A phenylalanine in a loop, with a proline right beside it, is the only aromatic residue in the site we are looking at. The site belongs to an archaeal ferrous iron transporter FeoA-like domain-containing protein, and the binder is a 121-residue nanobody.

The target sequence: MNDMDEKAVPLSSLFPGEKAKIVALGHGRGRQRHFRTMGLMEGKIVEIIAVQPARGPIVLNVEGTQIAIGMGMARHILIRKL

The starting nanobody: EVQLVESGGGLVQPGGSLTLSCAASGFTVSSYDMAWYRQAPGKKRELVAGIYTSGSTTYMDSVKGRFTISRDNAKNSVYLQMNSLRAEDTAVYYCARKDVFLDGGMYTVHWGQGTLVTVSS

Folding the sequences together gives this model.
């Protein structure tokens, strides 16, 4: 089974540099508002640019815009591989 | 200590083939998502192919149908079979291990030293 037919999976399952489509941002109005303020929405294409070990955030490229998010927030992002 | 040692690079004519090997030590390759990346001069390092612990694979679009990633657990190695090579495939190729997240979100990529592939007439 190839990547294009896979179920929604956590963002953390991607290799850095792998592109995917956001399909879910978890539940919770505060969390969803926070994501939307950062420019994260379902349907957008995302790529992991950097993962900072220990204390740093994940840096994402979301359709040309770089966004840093903490791992606690990142765990709620579900994607489908392209 | 974790080590990744790439080999098999070289000079090849367009349309040719090469097999890259990544010998791993200090860990079991089947326990980690493994990948090949490449970096051409003046360009960012980019994912070429990956193999997940499940055995599923992923490829960048420009290499689909030409490159095949595989692993051999008995030899603790990962391979990249590259066929129908083109000038744009010229790059240093790196073997990579994706680490498992700790404490809710950390992961790293361990890199090998790289092996140069030059595709030229």
């Amino acid at each position: 089974m190839n990547d294009m037919d896979e179920k929604a999976v956590p963002l953390s399952s991607l290799f850095p540099g792998e592109k995917a489509k956001i399909v879910a941002l978890g539940h919770g109005r505060g969390r969803q508002r926070h994501f939307r303020t950062m420019g994260l929405m379902e349907g957008k294409i995302v790529e992991i640019i950097a993962v900072q070990p220990a204390r740093g955030p994940i840096v994402l490229n979301v359709e040309g815009t770089q966004i840093a998010i903490g791992m606690g927030m990142a765990r709620h992002i579900l994607i489908r591989k392209l | 200590e974790v080590q990744l040692v790439e080999s098999g690079g070289g000079l090849v004519q367009p349309g040719g083939s090469l097999t890259l090997s990544c010998a791993a030590s200090g860990f079991t390759v089947s326990s980690y998502d493994m990948a090949w990346y490449r970096q051409a001069p003046g360009k960012k390092r980019e994912l070429v192919a990956g193999i997940y612990t499940s055995g599923s694979t992923t490829y960048m679009d420009s290499v689909k149908g030409r490159f095949t990633i595989s692993r051999d657990n008995a030899k603790n190695s990962v391979y990249l079979q590259m066929n129908s090579l083109r000038a744009e495939d010229t790059a240093v190729y790196y073997c990579a291990r994706k680490d498992v997240f700790l404490d809710g979100g950390m992961y790293t990529v361990h890199w090998g030293q790289g092996t140069l592939v030059t595709v030229s007439s």

Every structure and outcome here is a computed prediction, and none comes from an experiment. Residues are numbered sequentially along each chain, without an antibody numbering scheme. Substitutions are always in the binder, and each mutant is built on and compared with the best design so far, the incumbent.

With T58S, in CDR2, predicted binding goes down. Serine keeps threonine's hydroxyl and drops its methyl group. Neither the starting design nor this mutant can be placed reliably on the target, so there are no contacts to explain the loss.

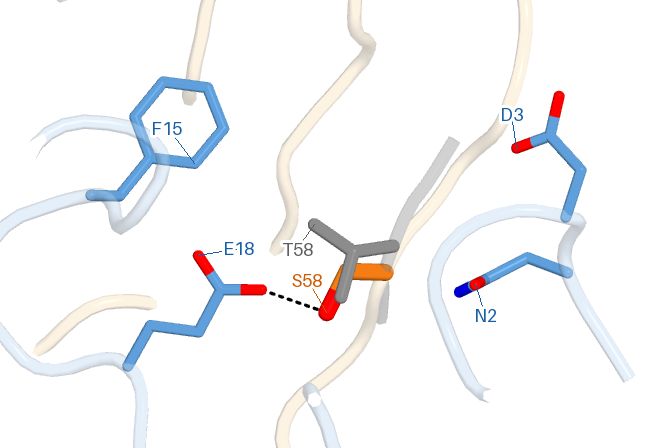
T58S near target F15 and E18, with the old side chain in gray, the new one in orange and target residues in blue. These views use one predicted model apiece and draw its polar contacts as dashes; some don't hold up in repeat predictions, and the text doesn't count them.

With G105R/Y107M, in CDR3, the complex is predicted to form less readily. A flexible glycine becomes a long, positively charged arginine, and an aromatic ring becomes a pliable chain. The binding geometry is still uncertain, and neither substitution can be singled out.

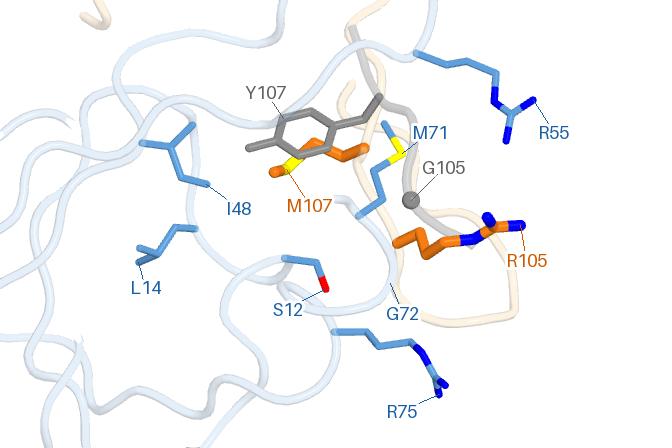
G105R/Y107M with target S12, I48, R55, M71 and R75.

T58S/G105L weakens modelled binding to the target. T58S is already unfavorable alone, so this says little about leucine at 105, and again there is no dependable structure to consult. The starting design remains the incumbent.

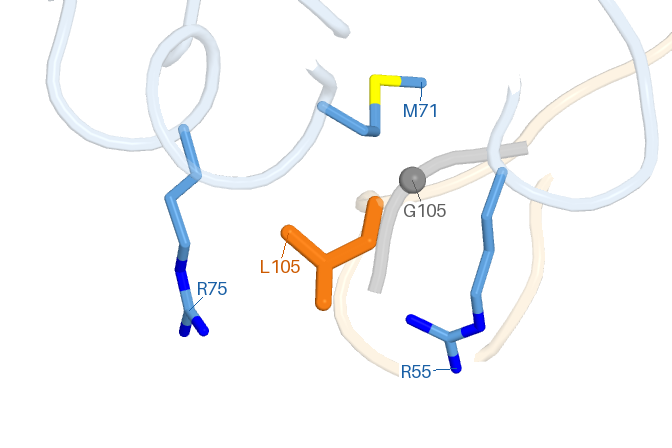
G105L beside target R55, M71 and R75.

Here's my read on M106F/Y107F, both in CDR3: probably a gain in affinity, going by the prediction. The nanobody now settles into a well-defined position, with its F106 against target I58 and M71 and its F107 against target S12, P16 and I48. These partners are mostly nonpolar, which plausibly suits two plain aromatic rings, though the credit can't be divided between them. This mutant becomes the incumbent.

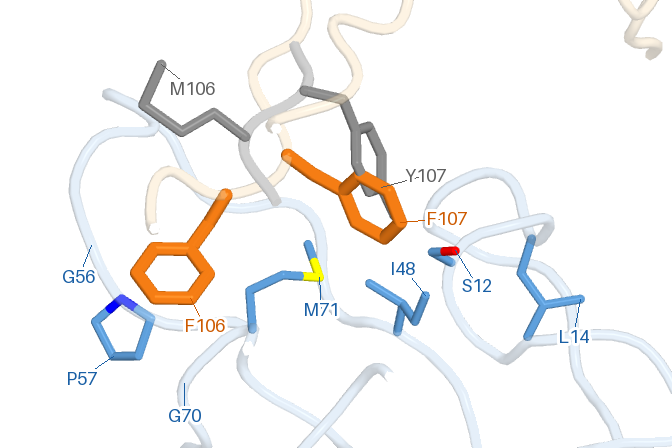
M106F/Y107F among target S12, L14, I48 and M71.

Were the binder to take on Y52L/G105D, the expected result would be a large loss of binding. In the incumbent, Y52 of CDR2 rests against target F15 and K81 and hydrogen-bonds to E18 and K81, while the binder's G105 has no lasting contact. The mutant can't be placed with confidence. Leucine has neither ring nor hydroxyl, which makes Y52L the natural suspect, but the aspartate could also disturb CDR3.

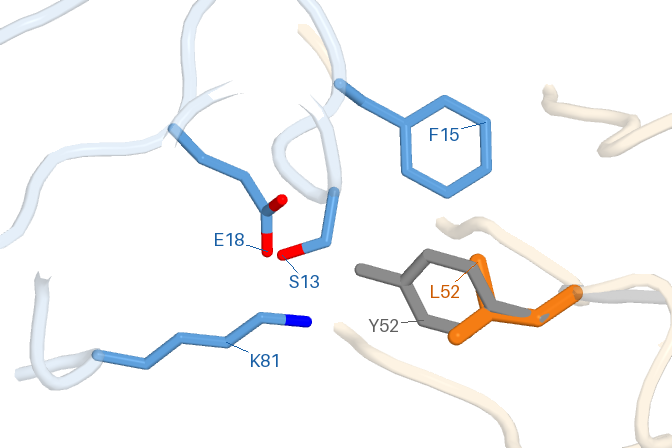
Y52L laid onto the earlier design's pose, with target F15, E18 and K81.

The F106L/V109T mutant is a worse predicted binder than the incumbent, and its position on the target is unclear. It shrinks the side chain lying on target I58 and M71, and it puts a hydroxyl where V109 of CDR3 meets target P16. Either change could erode nonpolar contact.

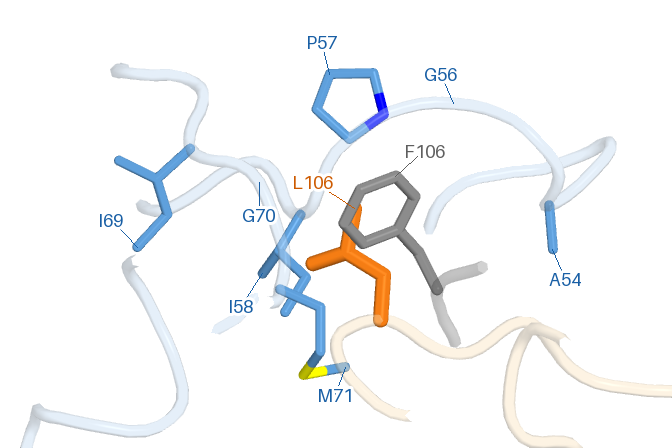
F106L laid onto the earlier design's pose, near target I58 and M71.

What happens to predicted binding with F107L/V109D is that it drops sharply. Both original residues touch target P16, with F107 also reaching S12 and I48, and no reliable arrangement survives their replacement. Pressing a charged aspartate against a proline ring is likely to be costly, though this pair alone can't separate that from the change at 107.

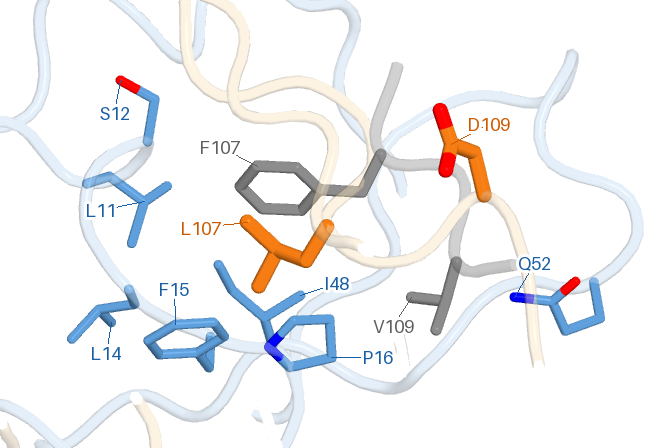
F107L/V109D laid onto the earlier design's pose, with target S12, P16 and I48.

With G104D/F106G, the modelled complex forms more readily. Position 106 gives up its packing on target I58 and M71, leaving a glycine that only grazes M71. D104 brushes target R55, M71 and R75, where G104 had no steady partner. Elsewhere, the binder's F101 comes to rest on target R55, and its K98 stops leaning on target F15.

A negative charge near two arginines may help, and moving the glycine may let CDR3 bend differently. Both substitutions carry forward in the new incumbent.

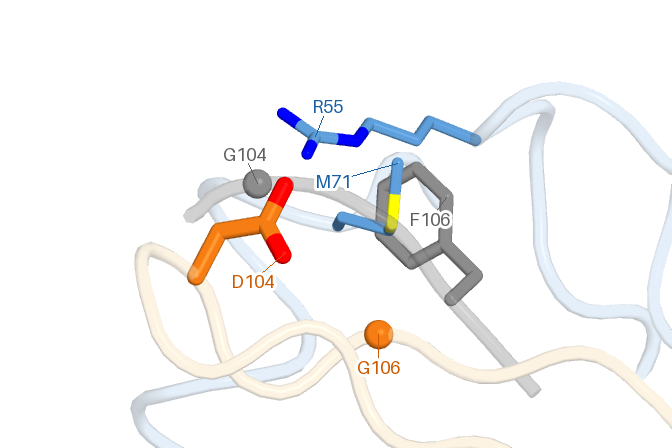
G104D/F106G with target R55 and M71, the old binder laid onto the new pose.

T58I/D103P weakens predicted binding. Isoleucine sits against target F15 and E18 much as threonine does, but proline at 103 in CDR3 gives up a salt bridge to target R55 and finds no replacement. The binder's F101 also leaves R55, and its G105 loses a backbone hydrogen bond to target S12, although K98 regains target F15. That pattern points toward the proline, which removes a charge and constrains the loop.

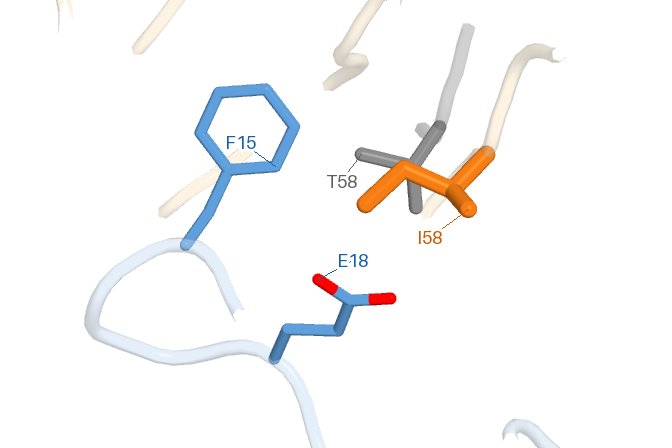
T58I next to target F15 and E18.

My read on D33M/T58K is probably a large loss in computed affinity. D33 in CDR1 and T58 both border target F15, with T58 also against E18, and the mutant has no well-defined fit. Lysine near a glutamate looks attractive on paper, but two longer side chains may simply crowd the phenylalanine.

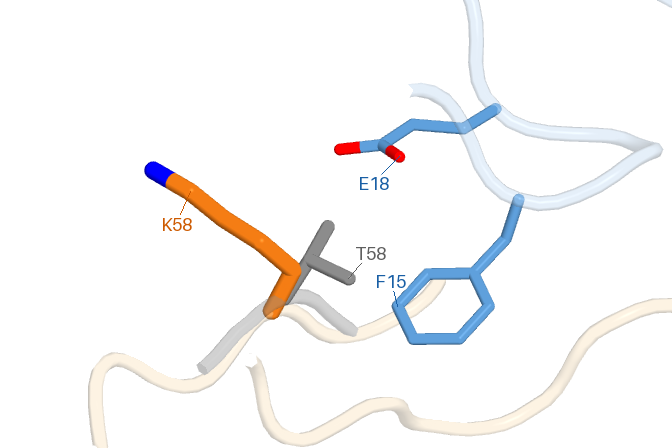
T58K laid onto the earlier design's pose, beside target F15 and E18.

Were the binder to take on G106M, restoring its starting residue, the predicted result would be a loss of binding. Methionine makes fuller contact with target M71 than glycine does, and the binder's K98 returns to target F15, yet its F101 comes off target R55. This single substitution shows that glycine is preferred to methionine in this setting, perhaps because the shape of the loop matters more than the added contact.

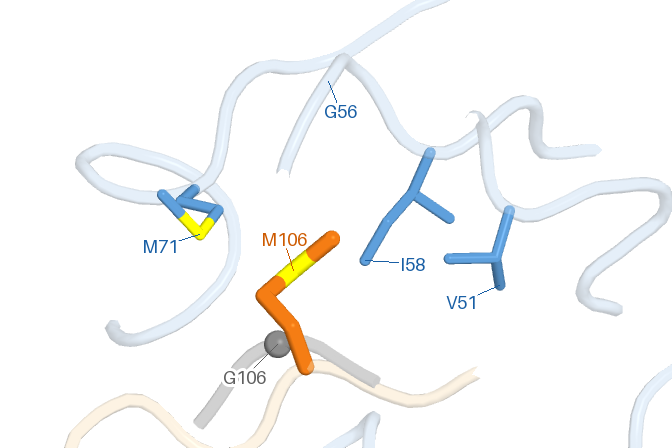
G106M among target V51, I58 and M71.

The D33W/D104M mutant is predicted to be a far worse binder than the incumbent, with no trustworthy placement. Tryptophan adds a great deal of bulk where D33 meets target F15, and methionine removes the negative charge near target R55 and R75. Both mutants that enlarge residue 33 fare badly, though each has a second substitution that could share the blame.

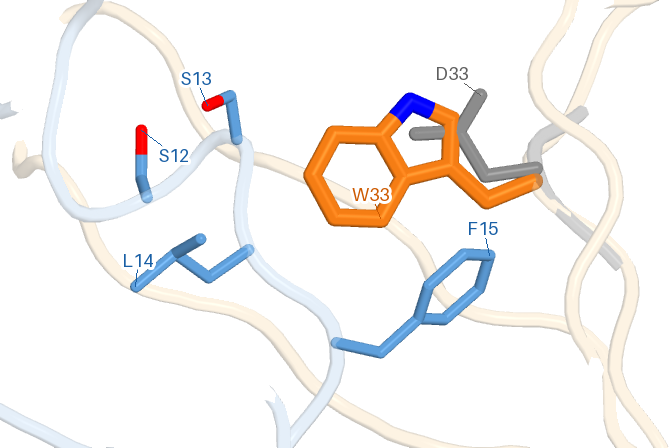
D33W laid onto the earlier design's pose, with target S12, S13, L14 and F15.

With V109L, predicted binding goes up. Leucine lies on target P16 just as valine does, while next door the binder's T108 gains a hydrogen bond to the backbone of target Q52 and contact with P53. The longer nonpolar side chain may let this stretch of CDR3 seat itself better. L109 joins the incumbent.

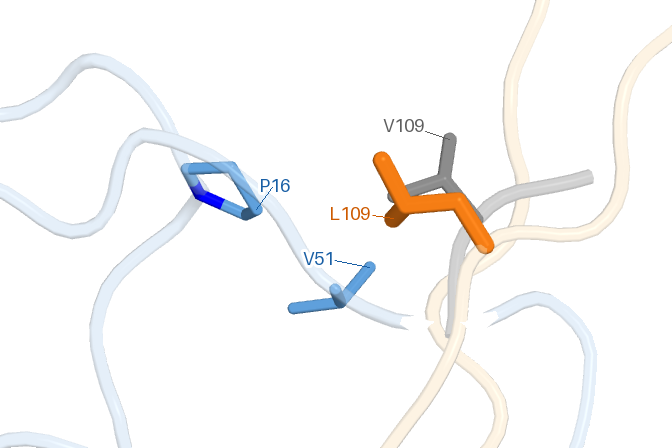
V109L beside target P16 and V51.

With F107L by itself, the complex is expected to form more readily. Leucine keeps the ring's contacts with target P16, I48 and V51, and trades S12 for I58. Around it, the binder's K98, V100 and D104 pick up packing on target F15, S12 and M71 respectively, while its T108 no longer packs against P53. A smaller, branched side chain seems to fit this hydrophobic patch better, and the mutant becomes the incumbent.

This also casts suspicion on V109D in the earlier F107L/V109D pair, though the surrounding loop has changed since then.

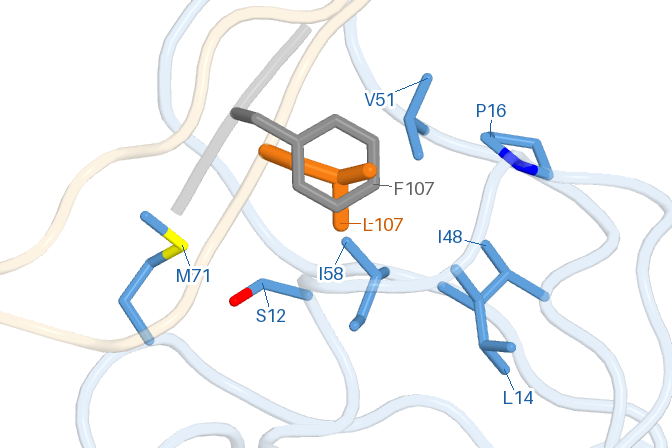
F107L among target S12, P16, I48, V51 and I58.

T108F greatly weakens modelled binding. Threonine hydrogen-bonds to the backbone of target Q52 and P53, whereas phenylalanine only leans on P53. Its CDR3 neighbors shift too: L107 leaves target I48 and I58 for S12, and L109 loses a contact with target V51. The small polar residue appears to hold the two leucines in place.

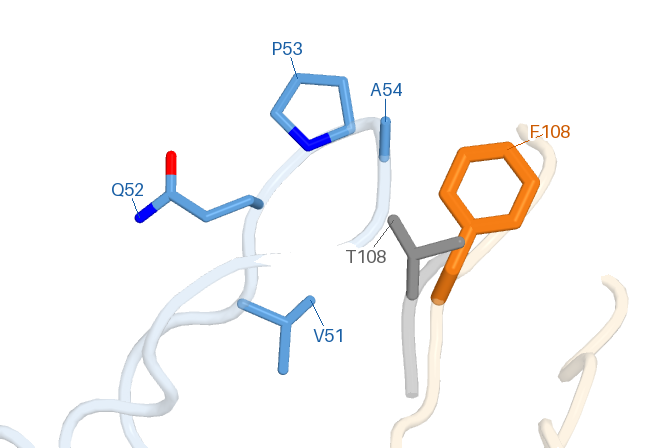
T108F with target V51, Q52, P53 and A54.

Here's my read on G50A/T58P, both in CDR2: probably no real difference in predicted affinity. Alanine turns a glancing contact with target F15 into proper packing. Proline gives up threonine's contact with F15 and its hydrogen bond to target E18, which it now only skims.

Elsewhere, the binder's Y37 and L109 gain target F15 and its L47 gains E18, while K98 loses a hydrogen bond to the backbone of target L14 and L109 loses V51. Gains and losses may cancel, and the incumbent stays.

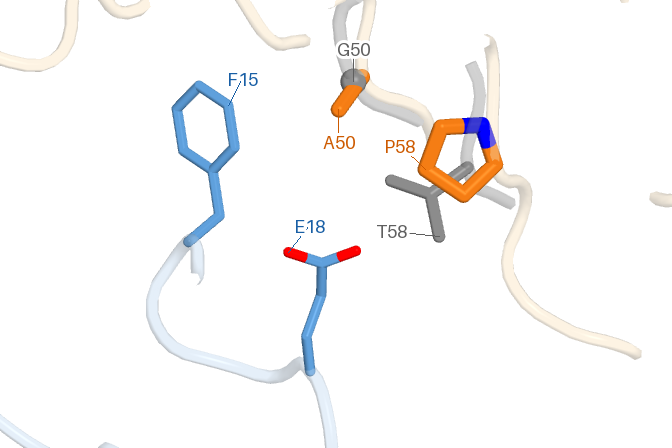
G50A/T58P beside target F15 and E18.

Were the binder to take on K98I/D103Q, the computed result would be a severe loss of binding. In the incumbent's CDR3, K98 hydrogen-bonds to the backbone of target S12, S13 and L14 and lies along F15, while D103 pairs with target R55. An isoleucine side chain can't donate those bonds, and neutral glutamine can't form a salt bridge. Either loss might explain why the mutant has no settled position.

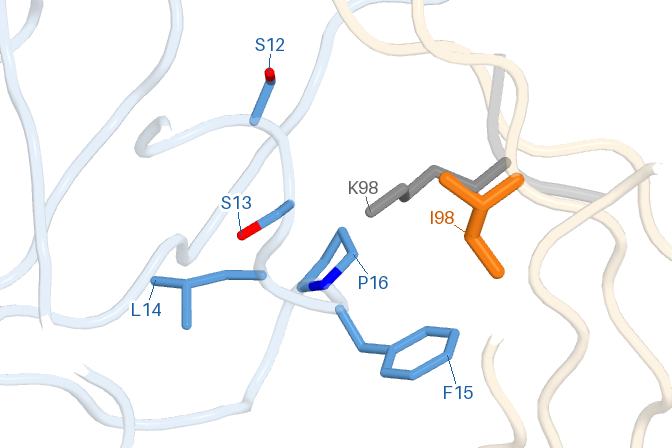
K98I laid onto the earlier design's pose, with target S12, S13, L14 and F15.

The K98R/F101M mutant is a far worse predicted binder than the incumbent, and it can't be placed reliably either. Arginine keeps the positive charge, but its broad, flat tip may not fit where lysine's compact amine meets the backbone of target S12 to L14. F101M also removes the ring resting on target R55, so the arginine can't be judged alone.

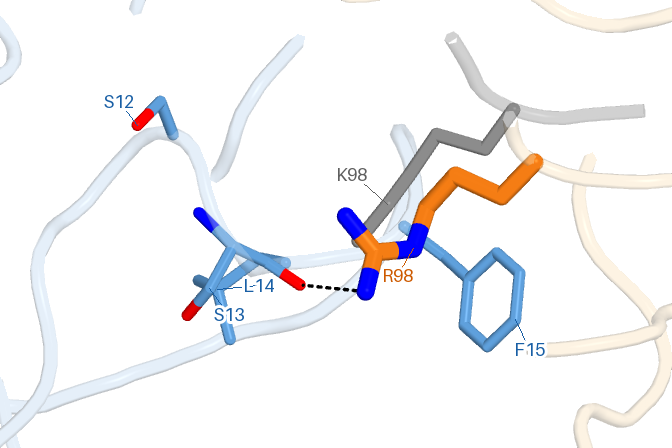
K98R laid onto the earlier design's pose, near target S12, S13, L14 and F15.

What happens to predicted binding with T58G is that it goes down. Threonine touches target F15 and E18 and hydrogen-bonds to the latter, and glycine holds on to neither. Together with T58S, this suggests that threonine's small nonpolar surface is useful alongside its hydroxyl. Proline may get by here only because G50A comes with it.

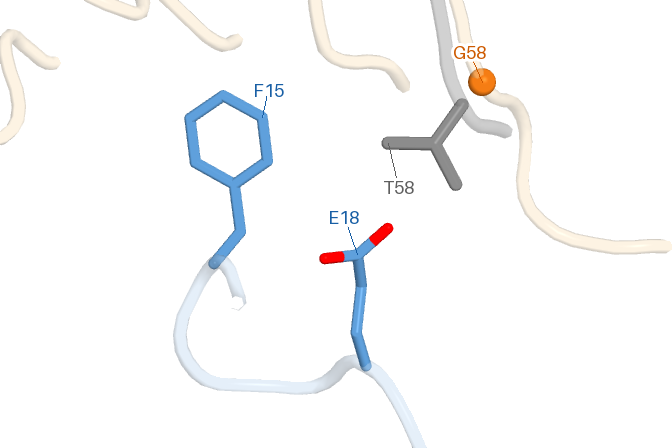
T58G next to target F15 and E18.

The best design overall is the incumbent established by F107L. It differs from the start by G104D/M106G/Y107L/V109L, all in CDR3, and is predicted to bind far better, with a confidently modelled interface.

Its sequence: EVQLVESGGGLVQPGGSLTLSCAASGFTVSSYDMAWYRQAPGKKRELVAGIYTSGSTTYMDSVKGRFTISRDNAKNSVYLQMNSLRAEDTAVYYCARKDVFLDDGGLTLHWGQGTLVTVSS

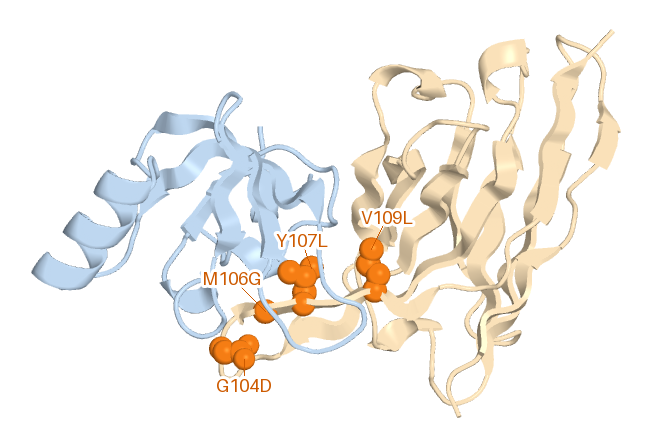
The whole final complex, with the target in pale blue, the binder in pale orange and the side chains that differ from the start as orange spheres.

So what does this target want? Around its F15, the predictions favor a close-fitting cradle made of binder D33, A35, L47, Y52, T58 and K98, with hydrogen bonds along the rim. Tyrosine at 52 bonds to target E18 and K81, threonine at 58 to E18, lysine at 98 to the backbone of S12 through L14, and framework Y37 to the backbone of P16.

On the hydrophobic patch formed by target P16, I48, V51 and I58, they favor leucines at binder positions 107 and 109, with a threonine between them to bond to the target backbone. At target R55, the favored design offers aspartates at 103 and 104 for salt bridges and an aromatic ring at 101, in a loop that has glycine at 106.

The clearest things to avoid, each tested alone, are phenylalanine at 108, methionine in place of glycine at 106, and trimming T58 to serine or glycine. Less directly, the paired substitutions argue against bulk at 33, a polar or charged residue at 109, and replacing Y52, K98 or D103. Throughout, the predictions favor side chains that fit their own spot while leaving their neighbors' contacts intact.